# Design review of an antibody Fv against a DUF1934 protein

The target is a DUF1934 domain-containing protein from a Halanaerobiaceae bacterium.

Target sequence: MKRKIALSIRNEQDFGQDNTDLLEYKTVAFLYKKNEQYYILYPDENYNGARTYIKIQPEEESIIIYRYEPELQQSFRSGRTTTGRLETPYGIFNLEIDTRSLEIDLDKGELVLRYRLYLEGKYICLNYLKISWDIL

Starting Fv, numbered sequentially along each chain: VH: QVQLVQSGAEVKKPGASVKVSCKASGYSFLVSSIHWVRQAPGQGLEWIGEFFGFSDIRNYNEKFKSKATMTVDTSTNTAYMELSSLRSEDTAVYYCASLNLLPPGYGLDYWGQGTLVTVSS VL: DIQMTQSPSSLSASVGDRVTITCSASSSVDYLYWYQQKPGKAPKLLIYDASRLQSGVPSRFSGSGSGTDYTFTISSLQPEDIATYYCQQYKNRISTFGQGTKVEIK

Folding the sequences together gives this model.
């Protein structure tokens, strides 16, 4: 089943020393279920409409975000550290993601994540990521 | 809004040193690739080097390894380039440029306004 | 270091013309970029990874190529495209620029 949704993404990146960035993005997206997994498909207008997917695995307490071009892969698993990749105009970098908390509420249409991000082994920031949607 | 603001023009004598600053606002140099590029009057672009704010590693064009020193102060979000043993052929506009490397800031390239360094006797 | 040979060094074209600029590398490169620089201004990134359009760049700009040979194209030249264009390569954390191509309206 494929549903049209109003998607909202809000990420607070805390670099410490009162240095925080807030990133907000709203778009029209599609939510569907395949093989007991949930997918949100949307164009990322910050990257010229690049196709982006959020894969939600409720029973595994896992979320995967990936964008095809330029490539981004982030995996989130509750209480675990995972690896990812980030393609940039100046090279490919390795990510590590230490998921401190991960809450999936499909009835409310909400994902709430707290994670520590590492870039090439260096601790960078704490992220507070909220992804929410309303059925249209 | 991302901005890179560089220090003002400098006039120096041969043999002197100069330190150019580049202050970022709207994002953090900690997660950036930071570049220095120069352009002599009427000439093309010449890459000096790069470094990452999260790293102590500096990657210099071989031509500039003994001339340029790049540093960053992530607490003030300011990058620096020091040029030593200045000669008249070092007269150029010096640019800083950077790229945010973290999601969702992937793929953006920002440039400072340039700093003219004039080396004359 | 990888040397980038950019061609032509200058060109004149009419509004609406298709403009093609090439860069040849002395050996294969990993990443290739195209920049636009207007007089008195800092360079502006147009194309990254040889063919990907930077956000906010008009679709009349395009890039292609791989290995050692790269092409930048303006499909329909506009008056605001008068500038000098540069390629830049990046490999093993070292970069070099091409010599530049000055584009004028005749």
């Amino acid at each position: 089943m494929k549903r049209k949704i109003a998607l909202s993404i809000r990420n607070e990146q805390d670099f410490g020393q009162d240095n925080t960035d807030l990133l907000e993005y709203k778009t029209v997206a599609f939510l569907y279920k395949k093989n007991e997994q949930y997918y949100i498909l949307y164009p990322d207008e910050n990257y010229n409409g690049a196709r982006t997917y959020i894969k939600i695995q409720p029973e595994e307490e896992s979320i995967i975000i990936y964008r095809y071009e330029p490539e981004l892969q982030q995996s989130f698993r509750s209480g675990r550290t995972t690896t990812g990749r980030l393609e940039t105009p100046y090279g490919i970098f390795n990510l590590e993601i230490d998921t401190r908390s991960l809450e999936i509420d499909l009835d409310k249409g909400e994902l709430v994540l707290r994670y520590r991000l590492y870039l090439e082994g260096k601790y960078i920031c704490l992220n507070y990521l909220k992804i929410s949607w309303d059925i249209l | 809004q991302v901005q890179l603001v560089q220090s003002g023009a400098e006039v120096k004598k041969p043999g002197a040193s100069v330190k150019v600053s580049c202050k970022a606002s709207g994002y953090s140099f900690l997660v950036s690739s930071i570049h220095w590029v120069r352009q002599a009057p009427g000439q093309g672009l010449e890459w000096i080097g790069e470094f990452f704010g999260f790293s102590d590693i500096r990657n210099y064009n071989e031509k500039f390894k003994s001339k340029a020193t790049m540093t960053v102060d992530t607490s003030t979000n300011t990058a620096y380039m020091e040029l030593s043993s200045l000669r008249s052929e070092d007269t150029a506009v010096y640019y800083c440029a950077s790229l945010n490397l973290l999601p969702p800031g992937y793929g953006l390239d920002y440039w400072g306004q340039g700093t003219l360094v004039t080396v004359s006797s | 270091d990888i040397q980038m040979t950019q061609s032509p060094s200058s060109l004149s074209a009419s509004v609406g013309d298709r403009v093609t600029i090439t860069c040849s590398a002395s050996s294969s490169v990993d990443y290739l970029y195209w920049y636009q620089q207007k007089p008195g201004k800092a360079p502006k990134l147009l194309i990254y990874d040889a063919s990907r359009l930077q956000s906010g760049v008009p679709s009349r700009f395009s890039g292609s190529g791989s290995g050692t040979d790269y092409t930048f194209t303006i499909s329909s030249l506009q008056p605001e495209d008068i500038a000098t264009y540069y390629c830049q390569q990046y490999k093993n954390r070292i970069s070099t620029f091409g010599q530049g191509t000055k584009v004028e309206i005749k």

Nothing here has been tested at the bench, so every structure and every change in binding is a computed prediction.

1. When VH Y27D and VH L102V are introduced, the predicted complex is weaker. In the starting Fv, VH L102 rests on target L117 and VH Y27 grazes target D21. The variant cannot be placed reliably, but valine may be too short to reach the leucine, and the two aspartates may repel. The starting Fv remains the baseline.

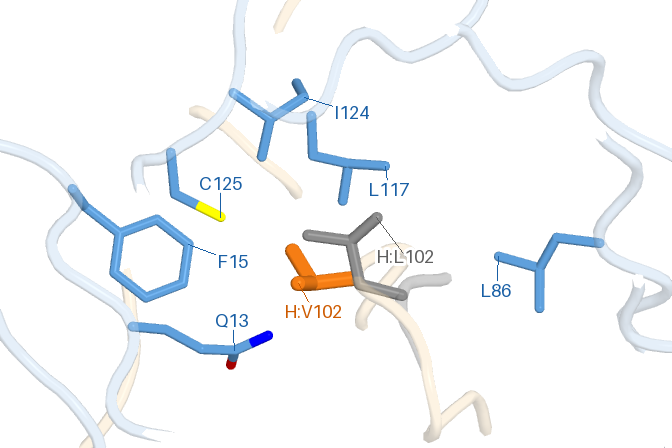
VH L102V is shown near target F15, L86, L117 and I124, with the old side chain gray, the new one orange and target residues blue. Each close-up shows one of several predicted models, with close polar atoms joined by dashes; some don't hold up in repeat predictions, and the text doesn't count them.

2. Against the baseline, the VH P103G variant wins on predicted affinity. The proline only brushes target L23, and the glycine only brushes target Y47. Next door, VH P104 gains packing on target N46 but loses its backbone hydrogen bond to Y47, while VH L99 leaves target P89. These contacts do not explain the gain, though glycine may let CDR-H3 relax into a better fit. The mutation joins the baseline.

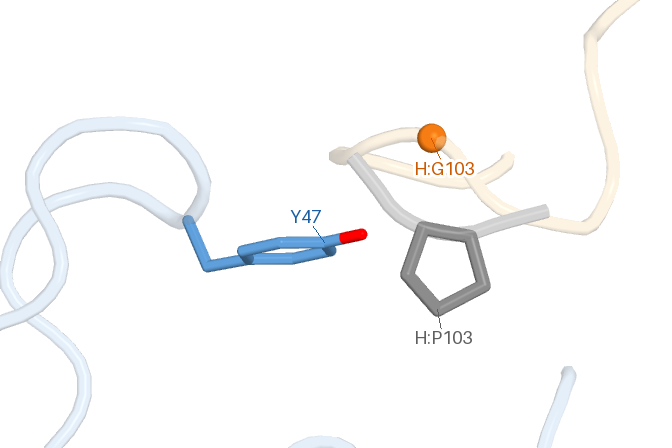
VH P103G is shown beside target Y47, with the old binder laid onto the new pose.

3. After VL Y90R, the Fv is expected to bind as before. The CDR-L3 tyrosine lies against target P89 and target Y90, and arginine keeps only the second contact. Its long aliphatic stem may stand in for part of the ring. The baseline keeps tyrosine.

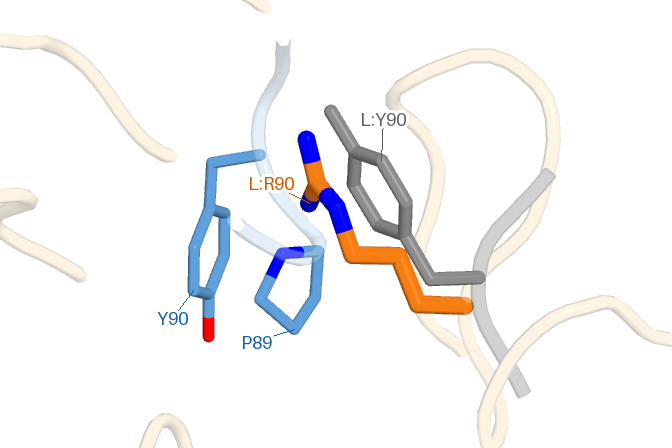
VL Y90R is shown with target P89 and Y90.

4. With VH S28Y and VH Y106R, the modelled interaction is essentially undisturbed. VH Y28 keeps the serine's contact with target F15 and adds N19. VH R106 gives up packing on target T88 and P89 and a backbone hydrogen bond to target Y90, bonding instead to the backbone of target N46. Gains and losses may cancel, and neither mutation is kept.

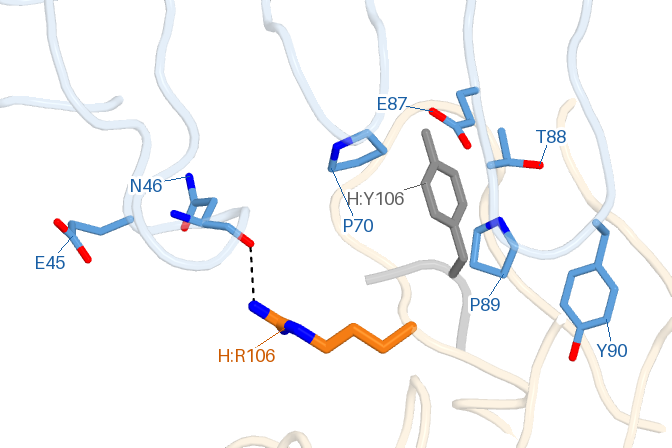
VH Y106R is shown with target N46, T88, P89 and Y90.

5. When VH Y106G and VL D30K are introduced, the predicted complex is about as tight as before. VH G106 retains the backbone hydrogen bond to target Y90 but loses the ring's packing on T88 and P89, which suggests the ring is dispensable. VL position 30 makes no lasting target contact with either charge. The baseline stands.

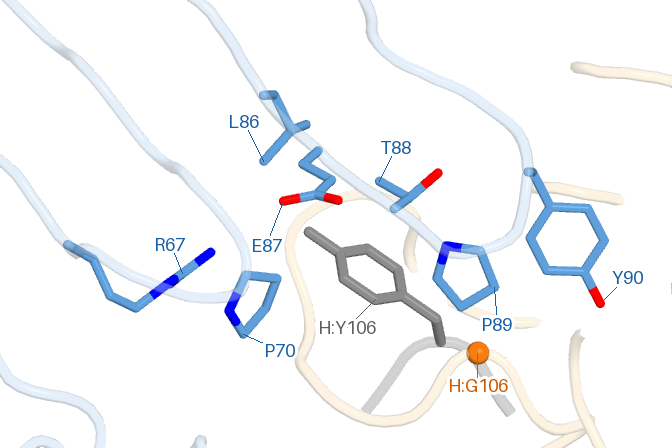
VH Y106G is shown with target T88, P89 and Y90.

6. Against the baseline, the variant with VH L30P and VH F54Y loses heavily on predicted affinity. VH L30 normally touches target K122 and I124, while VH F54 sits among target F93, L119, E120 and K122. No dependable structure emerges for the variant. Proline may distort CDR-H1, or the added hydroxyl may fit poorly among these neighbours. Both are dropped.

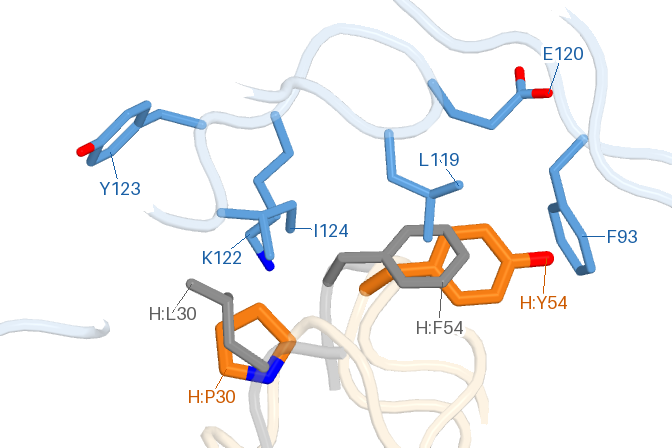
VH F54Y and VH L30P are shown with target F93, L119, E120, K122 and I124.

7. After VH F52K and VH Y106G, the Fv is expected to bind far more loosely, and its placement becomes uncertain. In the baseline, VH F52 meets the rings of target Y90 and F93, and VH Y106 covers target T88 and P89. Design 5 tolerates the glycine, so a charged lysine on this aromatic patch is the likelier cause, though it is not tested alone. Neither is kept.

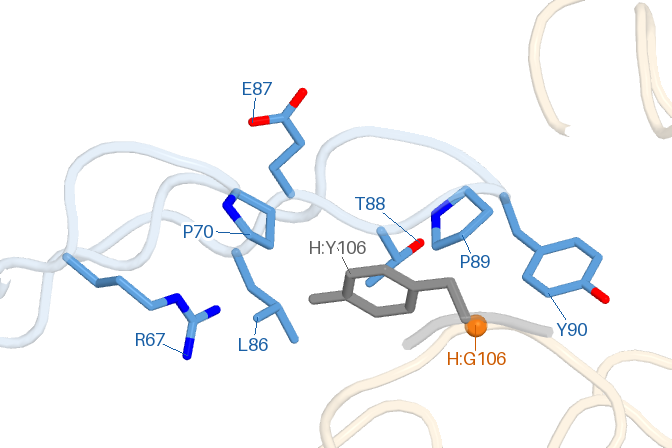
VH Y106G is shown amid target R67, P70, T88, P89 and Y90.

8. With VH S28R and VH Y106F, the computed interaction is neither reinforced nor undermined. VH R28 stays on target F15 and adds a salt bridge to target D21. VH F106 moves from target T88, P89 and Y90 to Y47 and P70, and VH V31 loses target F15. The salt bridge may merely offset such losses, or be worth little in water. The baseline is unchanged.

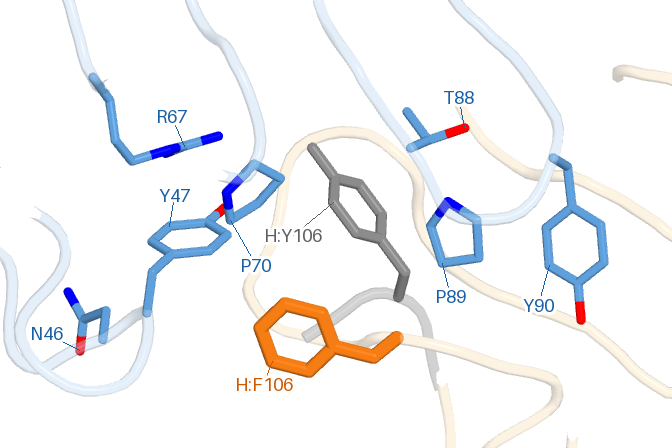
VH Y106F is shown with target Y47, P70, T88 and P89.

9. When VH L99P and VH Y106L are introduced, the predicted complex is much weaker. Beforehand, VH L99 presses on target Y90 and VH Y106 lies along target T88 to Y90; afterwards, no trustworthy arrangement is found. Since position 106 has accepted arginine, glycine and phenylalanine, proline disrupting the base of CDR-H3 is a plausible but unproven cause. Both are discarded.

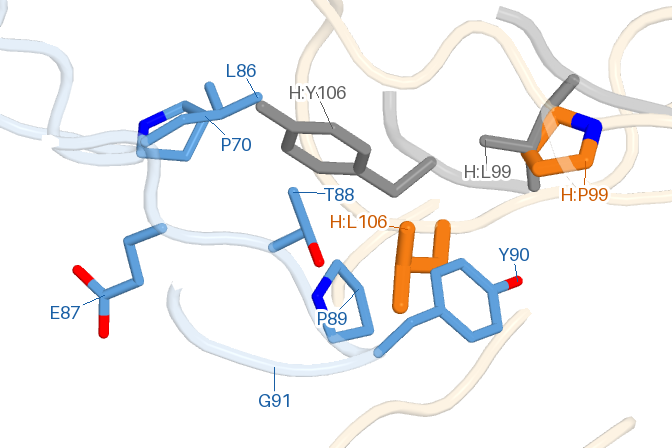
VH Y106L and VH L99P are shown near target T88, P89 and Y90, with the variant laid onto the earlier design's pose.

10. Against the baseline, the variant with VH S33A and VH L102F wins on predicted affinity. VH A33 sits against target Y90, which serine hardly reaches, and VH H35 gains a hydrogen bond to that tyrosine. VH F102 keeps the leucine's contact with target L117 and extends to L86 and L95. A methyl beside a ring and a broad aromatic among leucines both plausibly bury more nonpolar surface, but their shares cannot be separated. Both join the baseline.

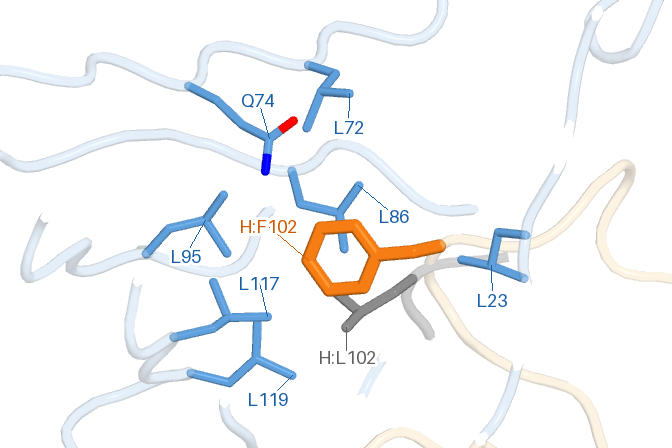
VH L102F is shown with target L72, L86, L95 and L117.

11. After VH F54Q, the Fv is predicted to bind much as before. Glutamine loses the ring's contact with target F93 but still lies against L119 and E120. It also hydrogen-bonds to the backbone of target L119 and, through its own backbone, to K122. These polar bonds may repay the lost aromatic packing. The baseline keeps phenylalanine.

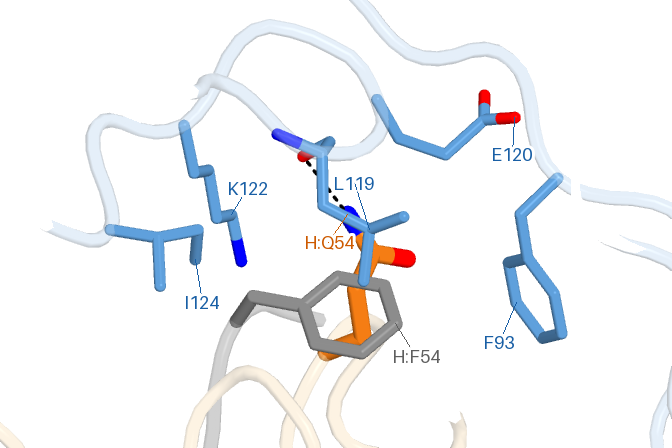
VH F54Q is shown with target F93, L119, E120 and K122.

12. VH V31M leaves the modelled strength of the interaction undisturbed. Methionine touches target F15 and I124 just as valine does, so its extra length finds no new partner. Elsewhere, VL L53 gains a backbone hydrogen bond to target N48, while VH H35 loses its bond to target Y90. Valine stays.

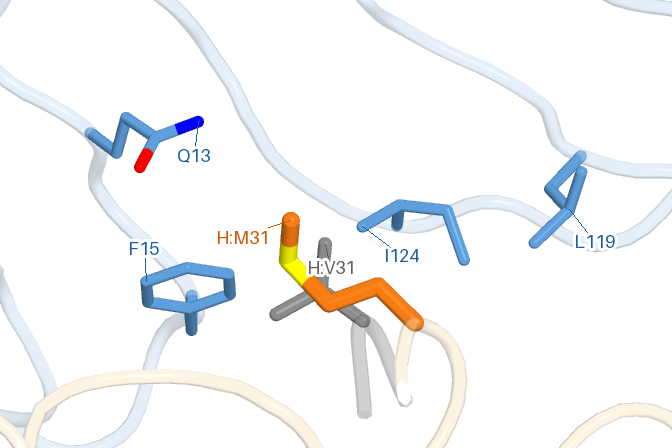
VH V31M is shown with target F15 and I124.

13. When VH V31P and VL Y90L are introduced, the predicted complex is about equally tight. VH P31 preserves the contacts with target F15 and I124, and VL L90 those with target P89 and Y90, suggesting that nonpolar surface suffices at both sites. CDR-H3 gains backbone hydrogen bonds, while target Y90 loses its packing with VH A33 and its bond to VH H35. Neither mutation is carried forward.

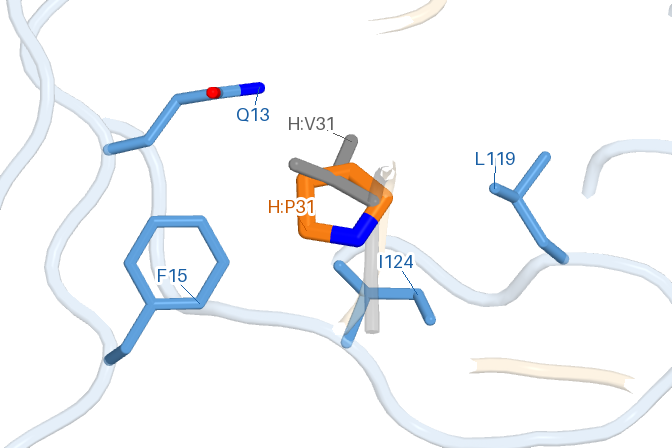
VH V31P is shown with target Q13, F15, L119 and I124.

14. Due to VH F52L and VH Y106G together, the predicted interaction is reinforced. VH L52 reaches target Y90 and F93, whereas phenylalanine in this baseline reaches only Y90. VH G106 surrenders packing on target Y47, T88 and P89 and a hydrogen bond to the E87 backbone. Meanwhile, VH L101 gains target T88, VL Y48 gains target N48 and VL R93 gains target Y90. Smaller side chains may let the surrounding residues settle closer, although neither mutation can be credited alone. Both join the baseline.

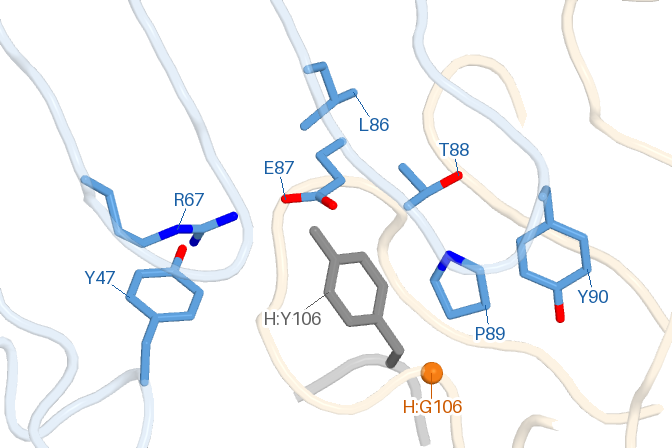
VH Y106G is shown with target Y47, E87, T88, P89 and Y90.

15. Against the baseline, the VH Y27H variant ties on predicted affinity. Either ring only skims target D21, so the exchange probably matters little, even though VH V31 picks up target I124. Tyrosine is retained.

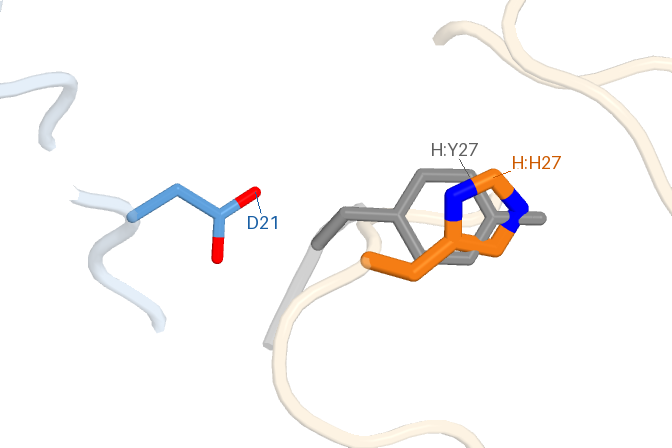
VH Y27H is shown beside target D21.

16. After VH Y27H and VH A33L, the Fv is expected to bind more loosely. VH H27 again skims target D21 and is neutral alone in design 15, which points to the leucine. VH L33 still touches target Y90, but that tyrosine loses its hydrogen bond to VH H35 and its packing with VH E50 and L52. The larger side chain probably crowds it away from these partners. Neither mutation is kept.

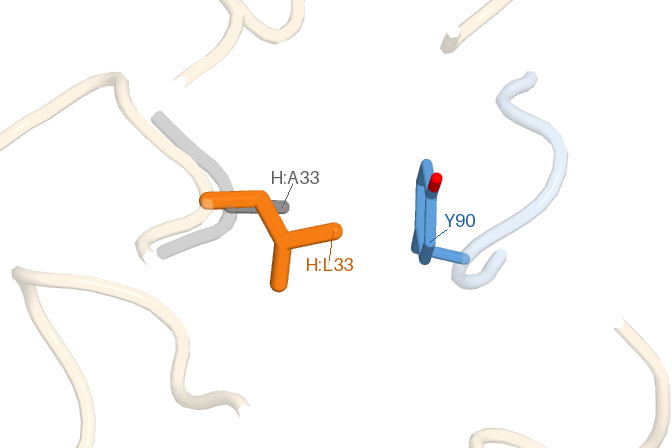
VH A33L is shown beside target Y90.

Design 14 is the best overall. It carries VH S33A, F52L, L102F, P103G and Y106G with VL unchanged, and is predicted to bind far better than the starting Fv, through a confidently modelled interface.

Final Fv: VH: QVQLVQSGAEVKKPGASVKVSCKASGYSFLVSAIHWVRQAPGQGLEWIGEFLGFSDIRNYNEKFKSKATMTVDTSTNTAYMELSSLRSEDTAVYYCASLNLFGPGGGLDYWGQGTLVTVSS VL: DIQMTQSPSSLSASVGDRVTITCSASSSVDYLYWYQQKPGKAPKLLIYDASRLQSGVPSRFSGSGSGTDYTFTISSLQPEDIATYYCQQYKNRISTFGQGTKVEIK

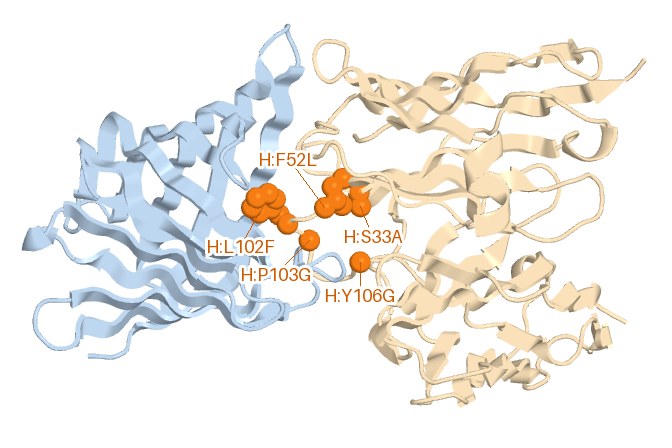
The final complex is shown with the target pale blue, the binder pale orange and the side chains that differ from the start as orange spheres.

The predictions favor a binder that closely surrounds target Y90. VH A33, H35, E50, L52, L99 and L101 do this together with VL Y90 and R93, with VH H35 supplying a hydrogen bond. This site appears to want a small side chain at VH 33 and a moderately sized hydrophobic one at VH 52, which also reaches target F93. A second anchor is an aromatic at VH 102, which ends up among target L72, L86 and L95. Glycine is favored over proline at VH 103, and VH 106 needs no side chain.

The remaining contacts look more forgiving. VH 31 accepts several nonpolar residues against target F15, VH 54 accepts phenylalanine or glutamine against target L119 and E120, and VL 90 accepts tyrosine, leucine or arginine. Designs adding contacts at VH 28 bring no net predicted gain. The predictions argue against bulk at VH 33 and, less certainly, lysine at VH 52 and proline at VH 99. They also disfavor VH Y27D with L102V and VH L30P with F54Y, although the responsible mutation in each pair is unresolved.